Fitting a nanobody to ribosomal protein uL18

Let's begin with the surface our nanobody covers: a patch of beta strands, with an adjoining loop, that mixes aromatic, aliphatic and polar side chains. It belongs to large ribosomal subunit protein uL18 from the Patescibacteria group.

Our target sequence, possibly a single domain: MKTKNEKRLRRKLRIRAKVSGTKDRPRMAVFRSNTSLYVQMIDDGTGRTLMAASIKGASMVNAKKLGTDIVVLAKKHHIKAVVFDRGGYRYHGVVKVLADAVREGGLLV

Our starting nanobody: QVQLVESGGGSVQAGGSLRLSCAASGYTDRIVDMAWFRQAPGKGDERVAVIFTRFRKPNYADSVKGRFTISQDNAKNTVYLQMNSLKPEDTALYYCASISVGLLSGNYDNWGQGTQVTVSS

Modelled complex:
């Protein structure tokens, strides 16, 4: 019988294995610094960042603007879908607003 | 802008080790990726390693996997390339590059001048 800790570890490993991007469906990775919000779209197969943007201030308004801006860039490069990687952040607040803005902009999230 | 300055190159015998450094200055808080490239005589450029600096996640070319390690300092201004089990085929000009936010295509927008690594048999 597996211990509680072993079961937790296996769940963490499965979650990491599920979040991987390709050229056609890149990983949309989110990072918050003390002063800014960052987003990258990454093709994990080649280790390449396809696009990246940031905005100063990690507010809800700025998260929506950042999401809208990155969708415009993604569409210019014919990207129709992403794999959302919340980067260990909870799925609420500015992270949720960013994901919602991307979804509202027409990318499959 | 971002300036990249490499150091740590030199001559070493096969099987030896070297540690390269790439120091970034300028608008470094906008950097999202840093990479090491090499150009051997008569060959094109090869990206040997990249680190996604915000996530500290590396990626390697097959030719160096298991022998080279890319890492970064806590301030994210310097990346390192630890090169172990060096082979004569690793002889090249090694240079670093970075990607900053605001680029549409994700091309490397800053390049260093390079540091020479020579591996003799």
């Amino acid at each position: 019988m597996k211990t509680k800790n072993e079961k937790r570890l296996r769940r963490k490993l499965r979650i990491r294995a599920k979040v991987s991007g390709t050229k056609d469906r890149p990983r949309m990775a989110v990072f918050r610094s003390n002063t800014s919000l960052y987003v990258q779209m990454i093709d994990d197969g080649t280790g390449r960042t396809l696009m990246a943007a940031s905005i100063k201030g990690a507010s809800m308004v700025n998260a929506k603007k950042l999401g809208t801006d990155i969708v415009v860039l993604a569409k210019k490069h014919h990207i129709k879908a992403v794999v959302f990687d919340r980067g260990g952040y909870r799925y609420h607040g500015v992270v949720k607003v960013l994901a919602d803005a991307v979804r509202e902009g027409g990318l499959l999230v | 802008q971002v300036q990249l300055v490499e150091s740590g190159g030199g001559s070493v015998q096969a099987g030896g080790s070297l540690r390269l450094s790439c120091a970034a200055s300028g608008y470094t808080d906008r950097i999202v990726d840093m990479a090491w490239f090499r150009q051997a005589p008569g060959k094109g450029d090869e990206r040997v390693a990249v680190i996604f600096t915000r996530f500290r996640k590396p990626n390697y070319a097959d030719s160096v996997k298991g022998r080279f390690t890319i890492s970064q300092d806590n301030a994210k201004n310097t990346v390192y390339l630890q090169m172990n089990s060096l082979k004569p085929e690793d002889t090249a000009l090694y240079y670093c590059a970075s990607i900053s936010v605001g680029l549409l295509s994700g091309n490397y927008d800053n390049w260093g001048q390079g540091t020479q690594v020579t591996v003799s048999s």

Numbering is sequential along each chain, with no antibody scheme. Every structure and binding effect here, however plausible, is computed rather than measured. Each design alters the best nanobody so far, which I'll call the working design.

1. We start with D33Q and R54I. In CDR1, Asp33 hydrogen-bonds to the target's Gln40 and Thr49; in CDR2, Arg54 lies against target Phe31 and Tyr38, hydrogen-bonding to the latter. In silico, affinity falls sharply. No reliable pose emerges, and either change could be responsible.

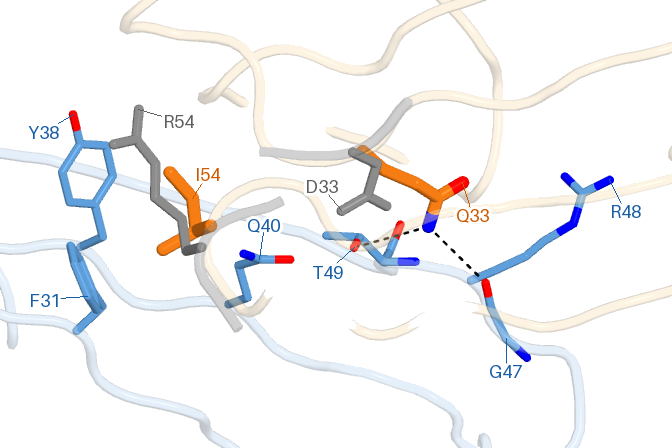
R54I and D33Q near target Phe31, Tyr38, Gln40 and Thr49, with old side chains gray, new ones orange and target residues blue. Only one of the repeated predictions is pictured each time, with dashes for its possible hydrogen bonds; the text goes by what most predictions agree on, which may be fewer bonds.

2. Next, R54K changes that same arginine, and P58T replaces a CDR2 proline with no lasting target contact. The predicted effect on engagement is an improvement, so we keep both. Lys54 still rests on the target's aromatic pair, without the hydrogen bond, and Thr58 makes no stable contact. The contacts don't explain the gain.

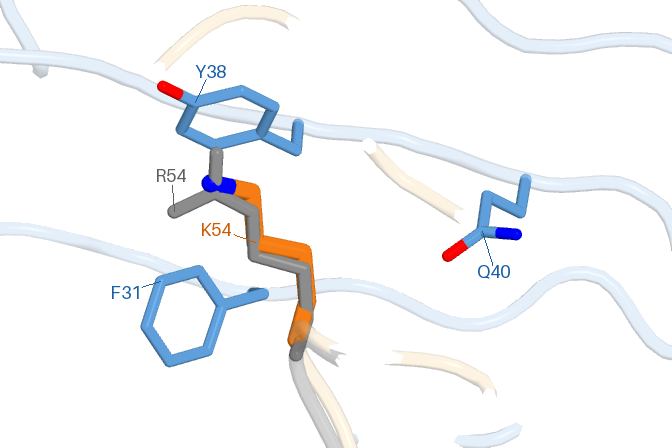
R54K beside target Phe31, Tyr38 and Gln40.

3. In CDR3, we try L104N and G106P. Leu104 grazes target Leu50 and His77, while Gly106's backbone hydrogen-bonds to target Arg48. I'd call the pair neutral for predicted binding, and we don't adopt it. Asn104 brushes target Leu73, and Pro106 exchanges the hydrogen bond for packing on target Leu50, perhaps an even trade.

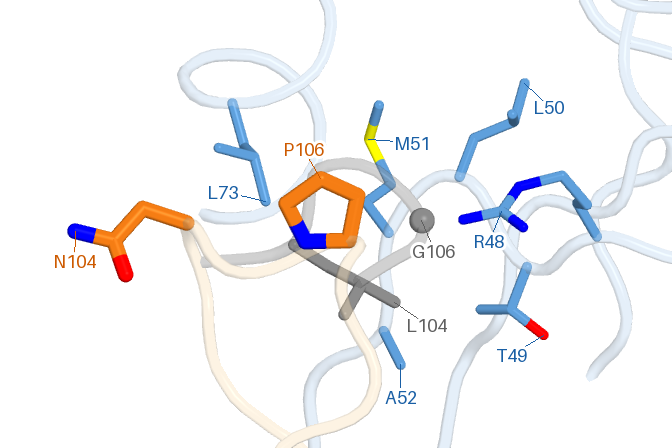
G106P and L104N near target Arg48, Leu50 and Leu73.

4. Now come D29L, D33N and L103Y. Asp29 in CDR1 makes a backbone hydrogen bond with target Tyr38, Asp33 bonds to target Gln40 and Thr49, and Leu103 in CDR3 has no regular partner. This variant is expected to bind far less strongly, and has no trustworthy pose. Asn33 keeps aspartate's shape without its charge, which may matter, though it isn't tested alone.

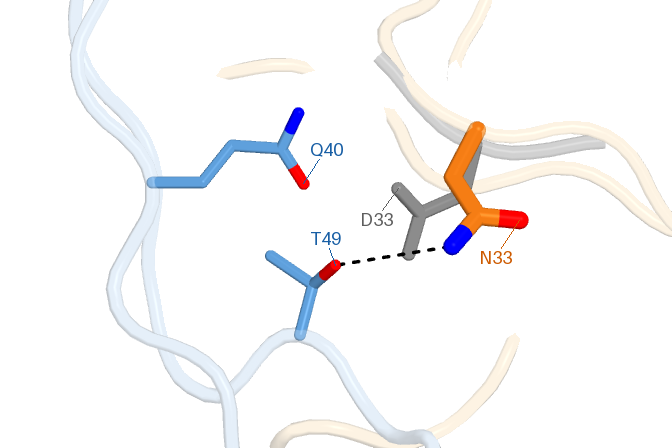
D33N beside target Gln40 and Thr49.

5. Take V32L and K54D. Val32 in CDR1 nestles against target Gln40 and Ala52, and Lys54 against target Phe31 and Tyr38. Computed affinity declines steeply, leaving no dependable pose. Leucine may crowd its site, or a short acid may suit those rings poorly.

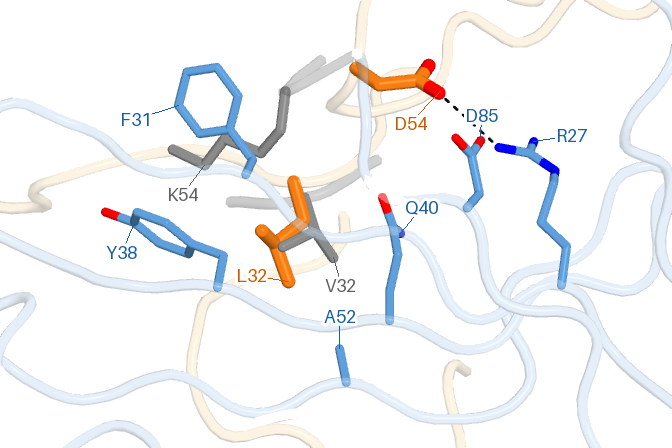
K54D and V32L near target Phe31, Tyr38, Gln40 and Ala52.

6. Consider F55D, L104D and S105L. Phe55 in CDR2 covers target Ala29, Val30, Phe31 and Gln40; Leu104 and Ser105 only skim target Leu50 and His77. Modelled engagement improves, and this becomes the working design. Asp55 forms a salt bridge with target Arg27, despite the like charge of target Asp85 nearby, and the binder's Lys57 now pairs with Asp85. Asp104 bridges to target Lys76 and hydrogen-bonds to His77, on which Leu105 packs. Complementary charges plausibly outweigh the lost ring, though the changes share the credit.

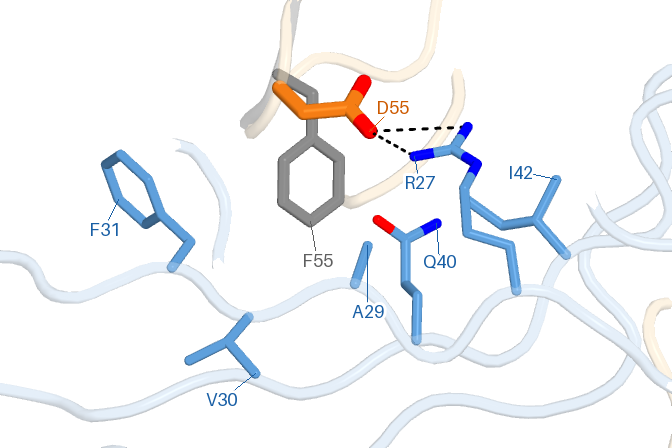
F55D near target Arg27, Ala29, Val30 and Phe31.

7. Then we have D104G and G106P. Asp104 holds target Lys76 and His77, and Gly106 now shares a backbone hydrogen bond with target Leu50. I'd call this a predicted winner, and both changes carry forward. Gly104 loses its partners, and the backbone bond from Gly102 to target Ala52 also goes. But Pro106 lies along target Thr49, Leu50 and Met51, and Leu105 reaches Met51 too. Since proline also featured in neutral design 3, any benefit may depend on its neighbors.

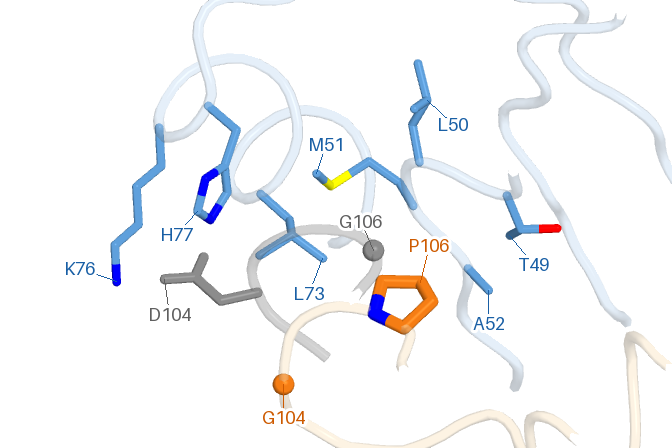
G106P and D104G near target Thr49, Leu50, Met51, Lys76 and His77.

8. Here are R30N, K57E and V101T. Arg30 in CDR1 hydrogen-bonds to target Ser54. Lys57 touches target Arg27, pairs with Asp85 and bonds to Val19's backbone. Val101 in CDR3 sits on target Tyr38 and Ala52 through Ser54. Predicted binding is much weaker, with no credible pose. Glu57 could repel target Asp85, and threonine brings polarity to a packing site, but we can't apportion blame.

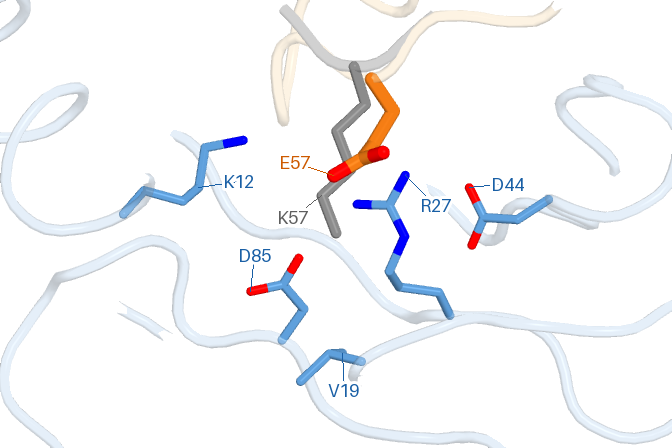
K57E, laid onto the earlier design's pose, near target Val19, Arg27 and Asp85.

9. We turn to F52W and K54L. Phe52 in CDR2 rests on target Ile42 and Gly47, and Lys54 on the aromatic pair. In silico, affinity declines. Both replacements keep their packing, and Trp52 adds a hydrogen bond to target Thr49, but the binder's Val32 and Asp33 lose hold of target Gln40. The larger ring may disturb them.

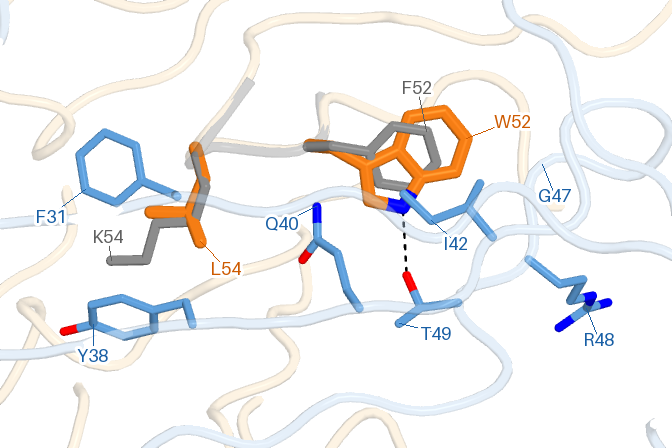
F52W and K54L near target Phe31, Tyr38, Gln40, Ile42 and Thr49.

10. Now try F52Y, L105V and P106S. Phe52 contacts target Ile42 and Gly47, Leu105 target Met51 and His77, and Pro106 target Thr49 through Met51. Predicted engagement is reduced. Tyr52 and Ser106 gain hydrogen bonds to the target backbone, at Gly47 and Leu50 respectively, yet Val105 and Ser106 both miss Met51. Lys57 also releases target Val19 and Arg27. The new bonds apparently don't repay these losses.

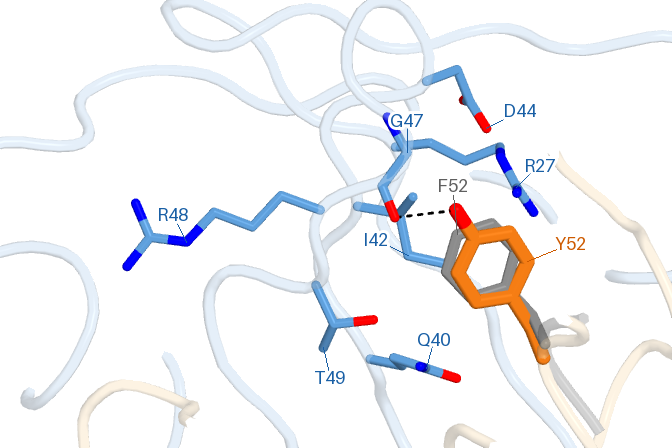
F52Y beside target Ile42, Gly47 and Thr49.

11. With D33E and R56V, we alter the aspartate bonded to target Gln40 and Thr49, and a CDR2 arginine leaning on target Leu9. I'd call this a loser for predicted binding. Glu33 holds Thr49 but not Gln40, and Val56 leaves Leu9. Reach may matter at both sites, with glutamate too long and valine too short.

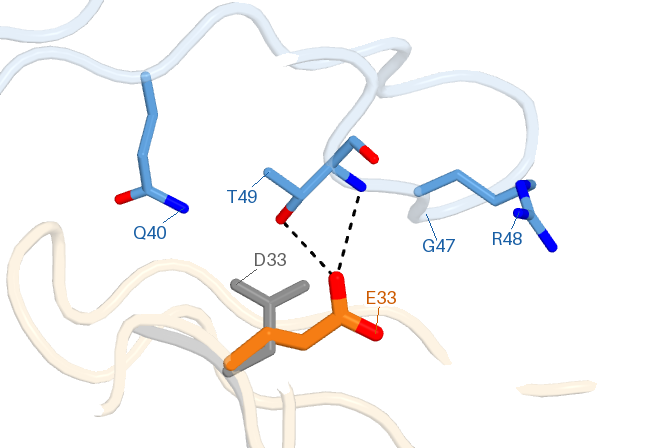
D33E beside target Gln40 and Thr49.

12. F52L and K54E revisit the residues lying on target Ile42 and Gly47, and on target Phe31 and Tyr38. The variant is predicted to bind far more weakly, and no convincing pose appears. As in design 5, an acid at 54 is suspect, although losing the ring at 52 could also hurt.

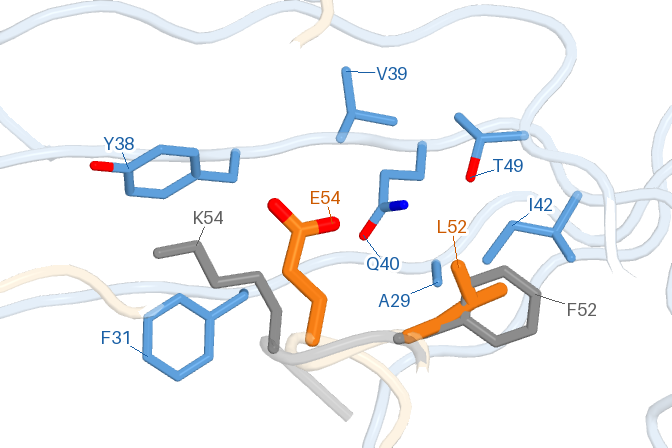
F52L and K54E, laid onto the earlier design's pose, near target Phe31, Tyr38 and Ile42.

13. D55F and L105S restore starting residues, replacing the aspartate paired with target Arg27 and the leucine on target Met51 and His77. Computed affinity drops a long way. Phe55 regains its old packing, but the salt bridge disappears, Ser105 finds no steady partner, and Lys57 slips from target Val19 and Arg27. This supports Asp55 and Leu105 jointly, without separating them.

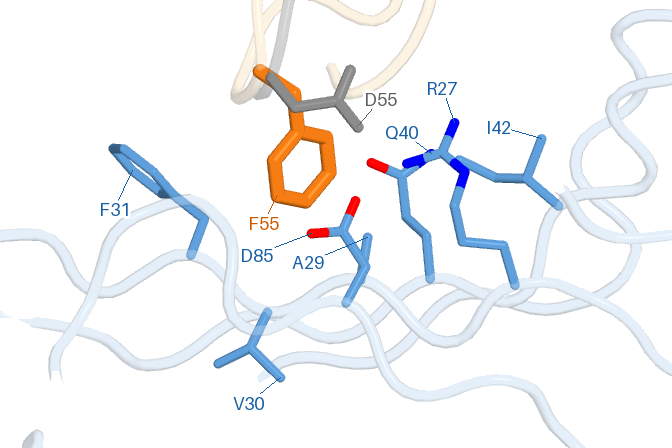
D55F near target Arg27, Ala29, Phe31 and Asp85.

14. Next are K54H, at target Phe31 and Tyr38, and L105V, at target Met51 and His77. Modelled engagement weakens. His54 keeps both aromatic contacts, while Val105 again misses Met51, and framework Arg47 approaches the like-charged target Arg48. Shorter reach at 105, or histidine's weaker charge, may contribute.

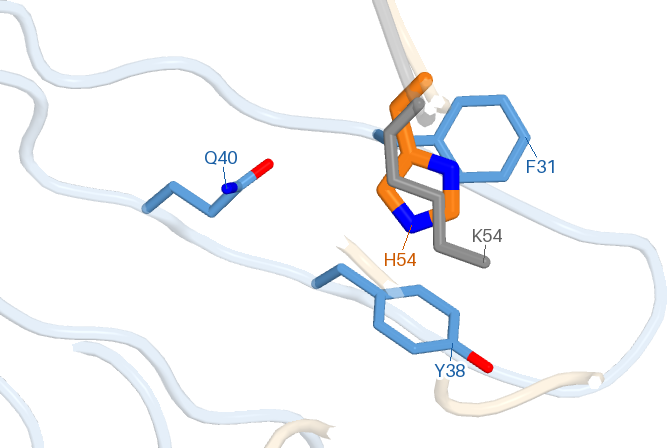
K54H beside target Phe31, Tyr38 and Gln40.

15. Now look at D55E and N59L. Asp55 pairs with target Arg27; Asn59 in CDR2 touches target Gly47 and hydrogen-bonds to Asp44's backbone. I'd call this a heavy loss in predicted binding. The pose shifts, and neither replacement keeps a stable contact. Charge alone may not suffice at 55, and leucine's side chain cannot make asparagine's hydrogen bond.

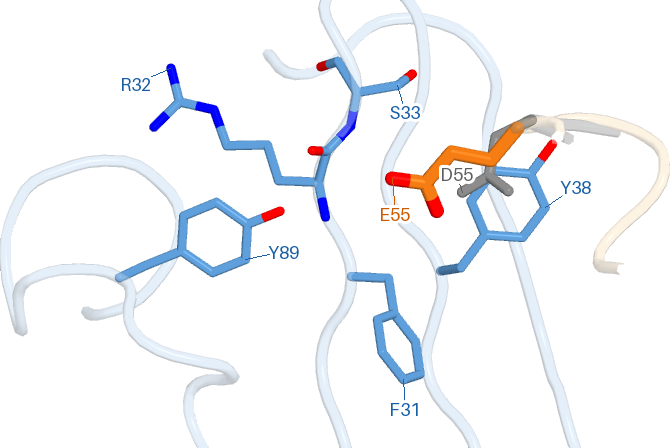
D55E, with the old binder laid onto the new pose, near target Phe31, Arg32, Ser33 and Tyr38.

16. Take D29R, V32M and N59L. Asp29's backbone bonds to target Tyr38, Val32 meets target Gln40, and Asn59 holds the loop at target Asp44 and Gly47. Expected binding is far weaker, without a reliable pose. Leu59 again accompanies a large loss, but the charge reversal and extra bulk in CDR1 are also candidates.

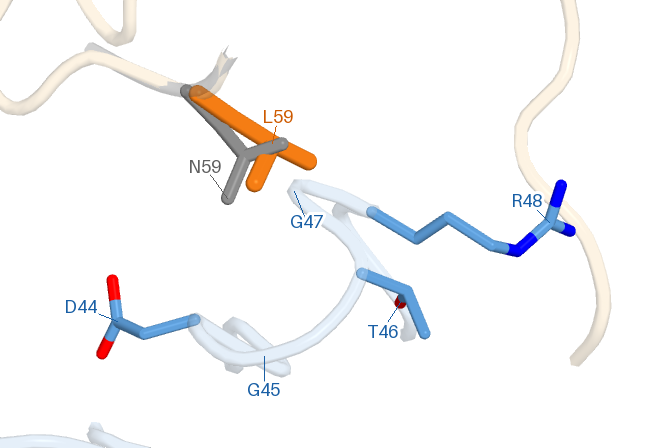
N59L, laid onto the earlier design's pose, beside target Asp44 through Arg48.

The best overall is design 7, carrying R54K, F55D, P58T, L104G, S105L and G106P. It has a confidently modelled interface and is predicted to bind far better than the start.

Here is its sequence: QVQLVESGGGSVQAGGSLRLSCAASGYTDRIVDMAWFRQAPGKGDERVAVIFTKDRKTNYADSVKGRFTISQDNAKNTVYLQMNSLKPEDTALYYCASISVGLGLPNYDNWGQGTQVTVSS

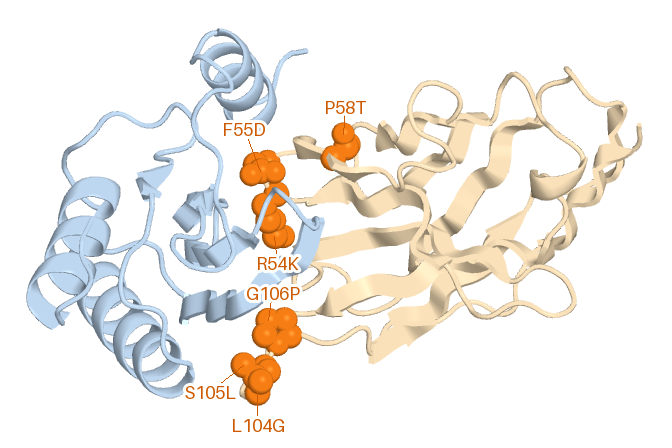
The whole final complex, with the target pale blue, the binder pale orange and side chains that differ from the start as orange spheres.

So what does this target want? Because the changes came in groups, each preference is an inference. In CDR2, the predictions favor complementary charges, with Asp55 facing target Arg27 and Lys57 facing target Asp85. They favor lysine at 54 across target Phe31 and Tyr38, phenylalanine at 52 on target Ile42 and Gly47, and polar Asn59 at the target's loop.

In CDR1, they favor compact Val32 against target Gln40, and short, acidic Asp33 reaching both Gln40 and Thr49. In CDR3, they favor nonpolar packing: Val101 by target Tyr38 and Ala52, with Leu105 and Pro106 covering target Met51. Position 104 can do without a side chain.

The predictions argue against acids at 54 or 57, substitutes for Asp33, leucine at 59, smaller residues at 105, and larger rings at 52, even when these add a hydrogen bond.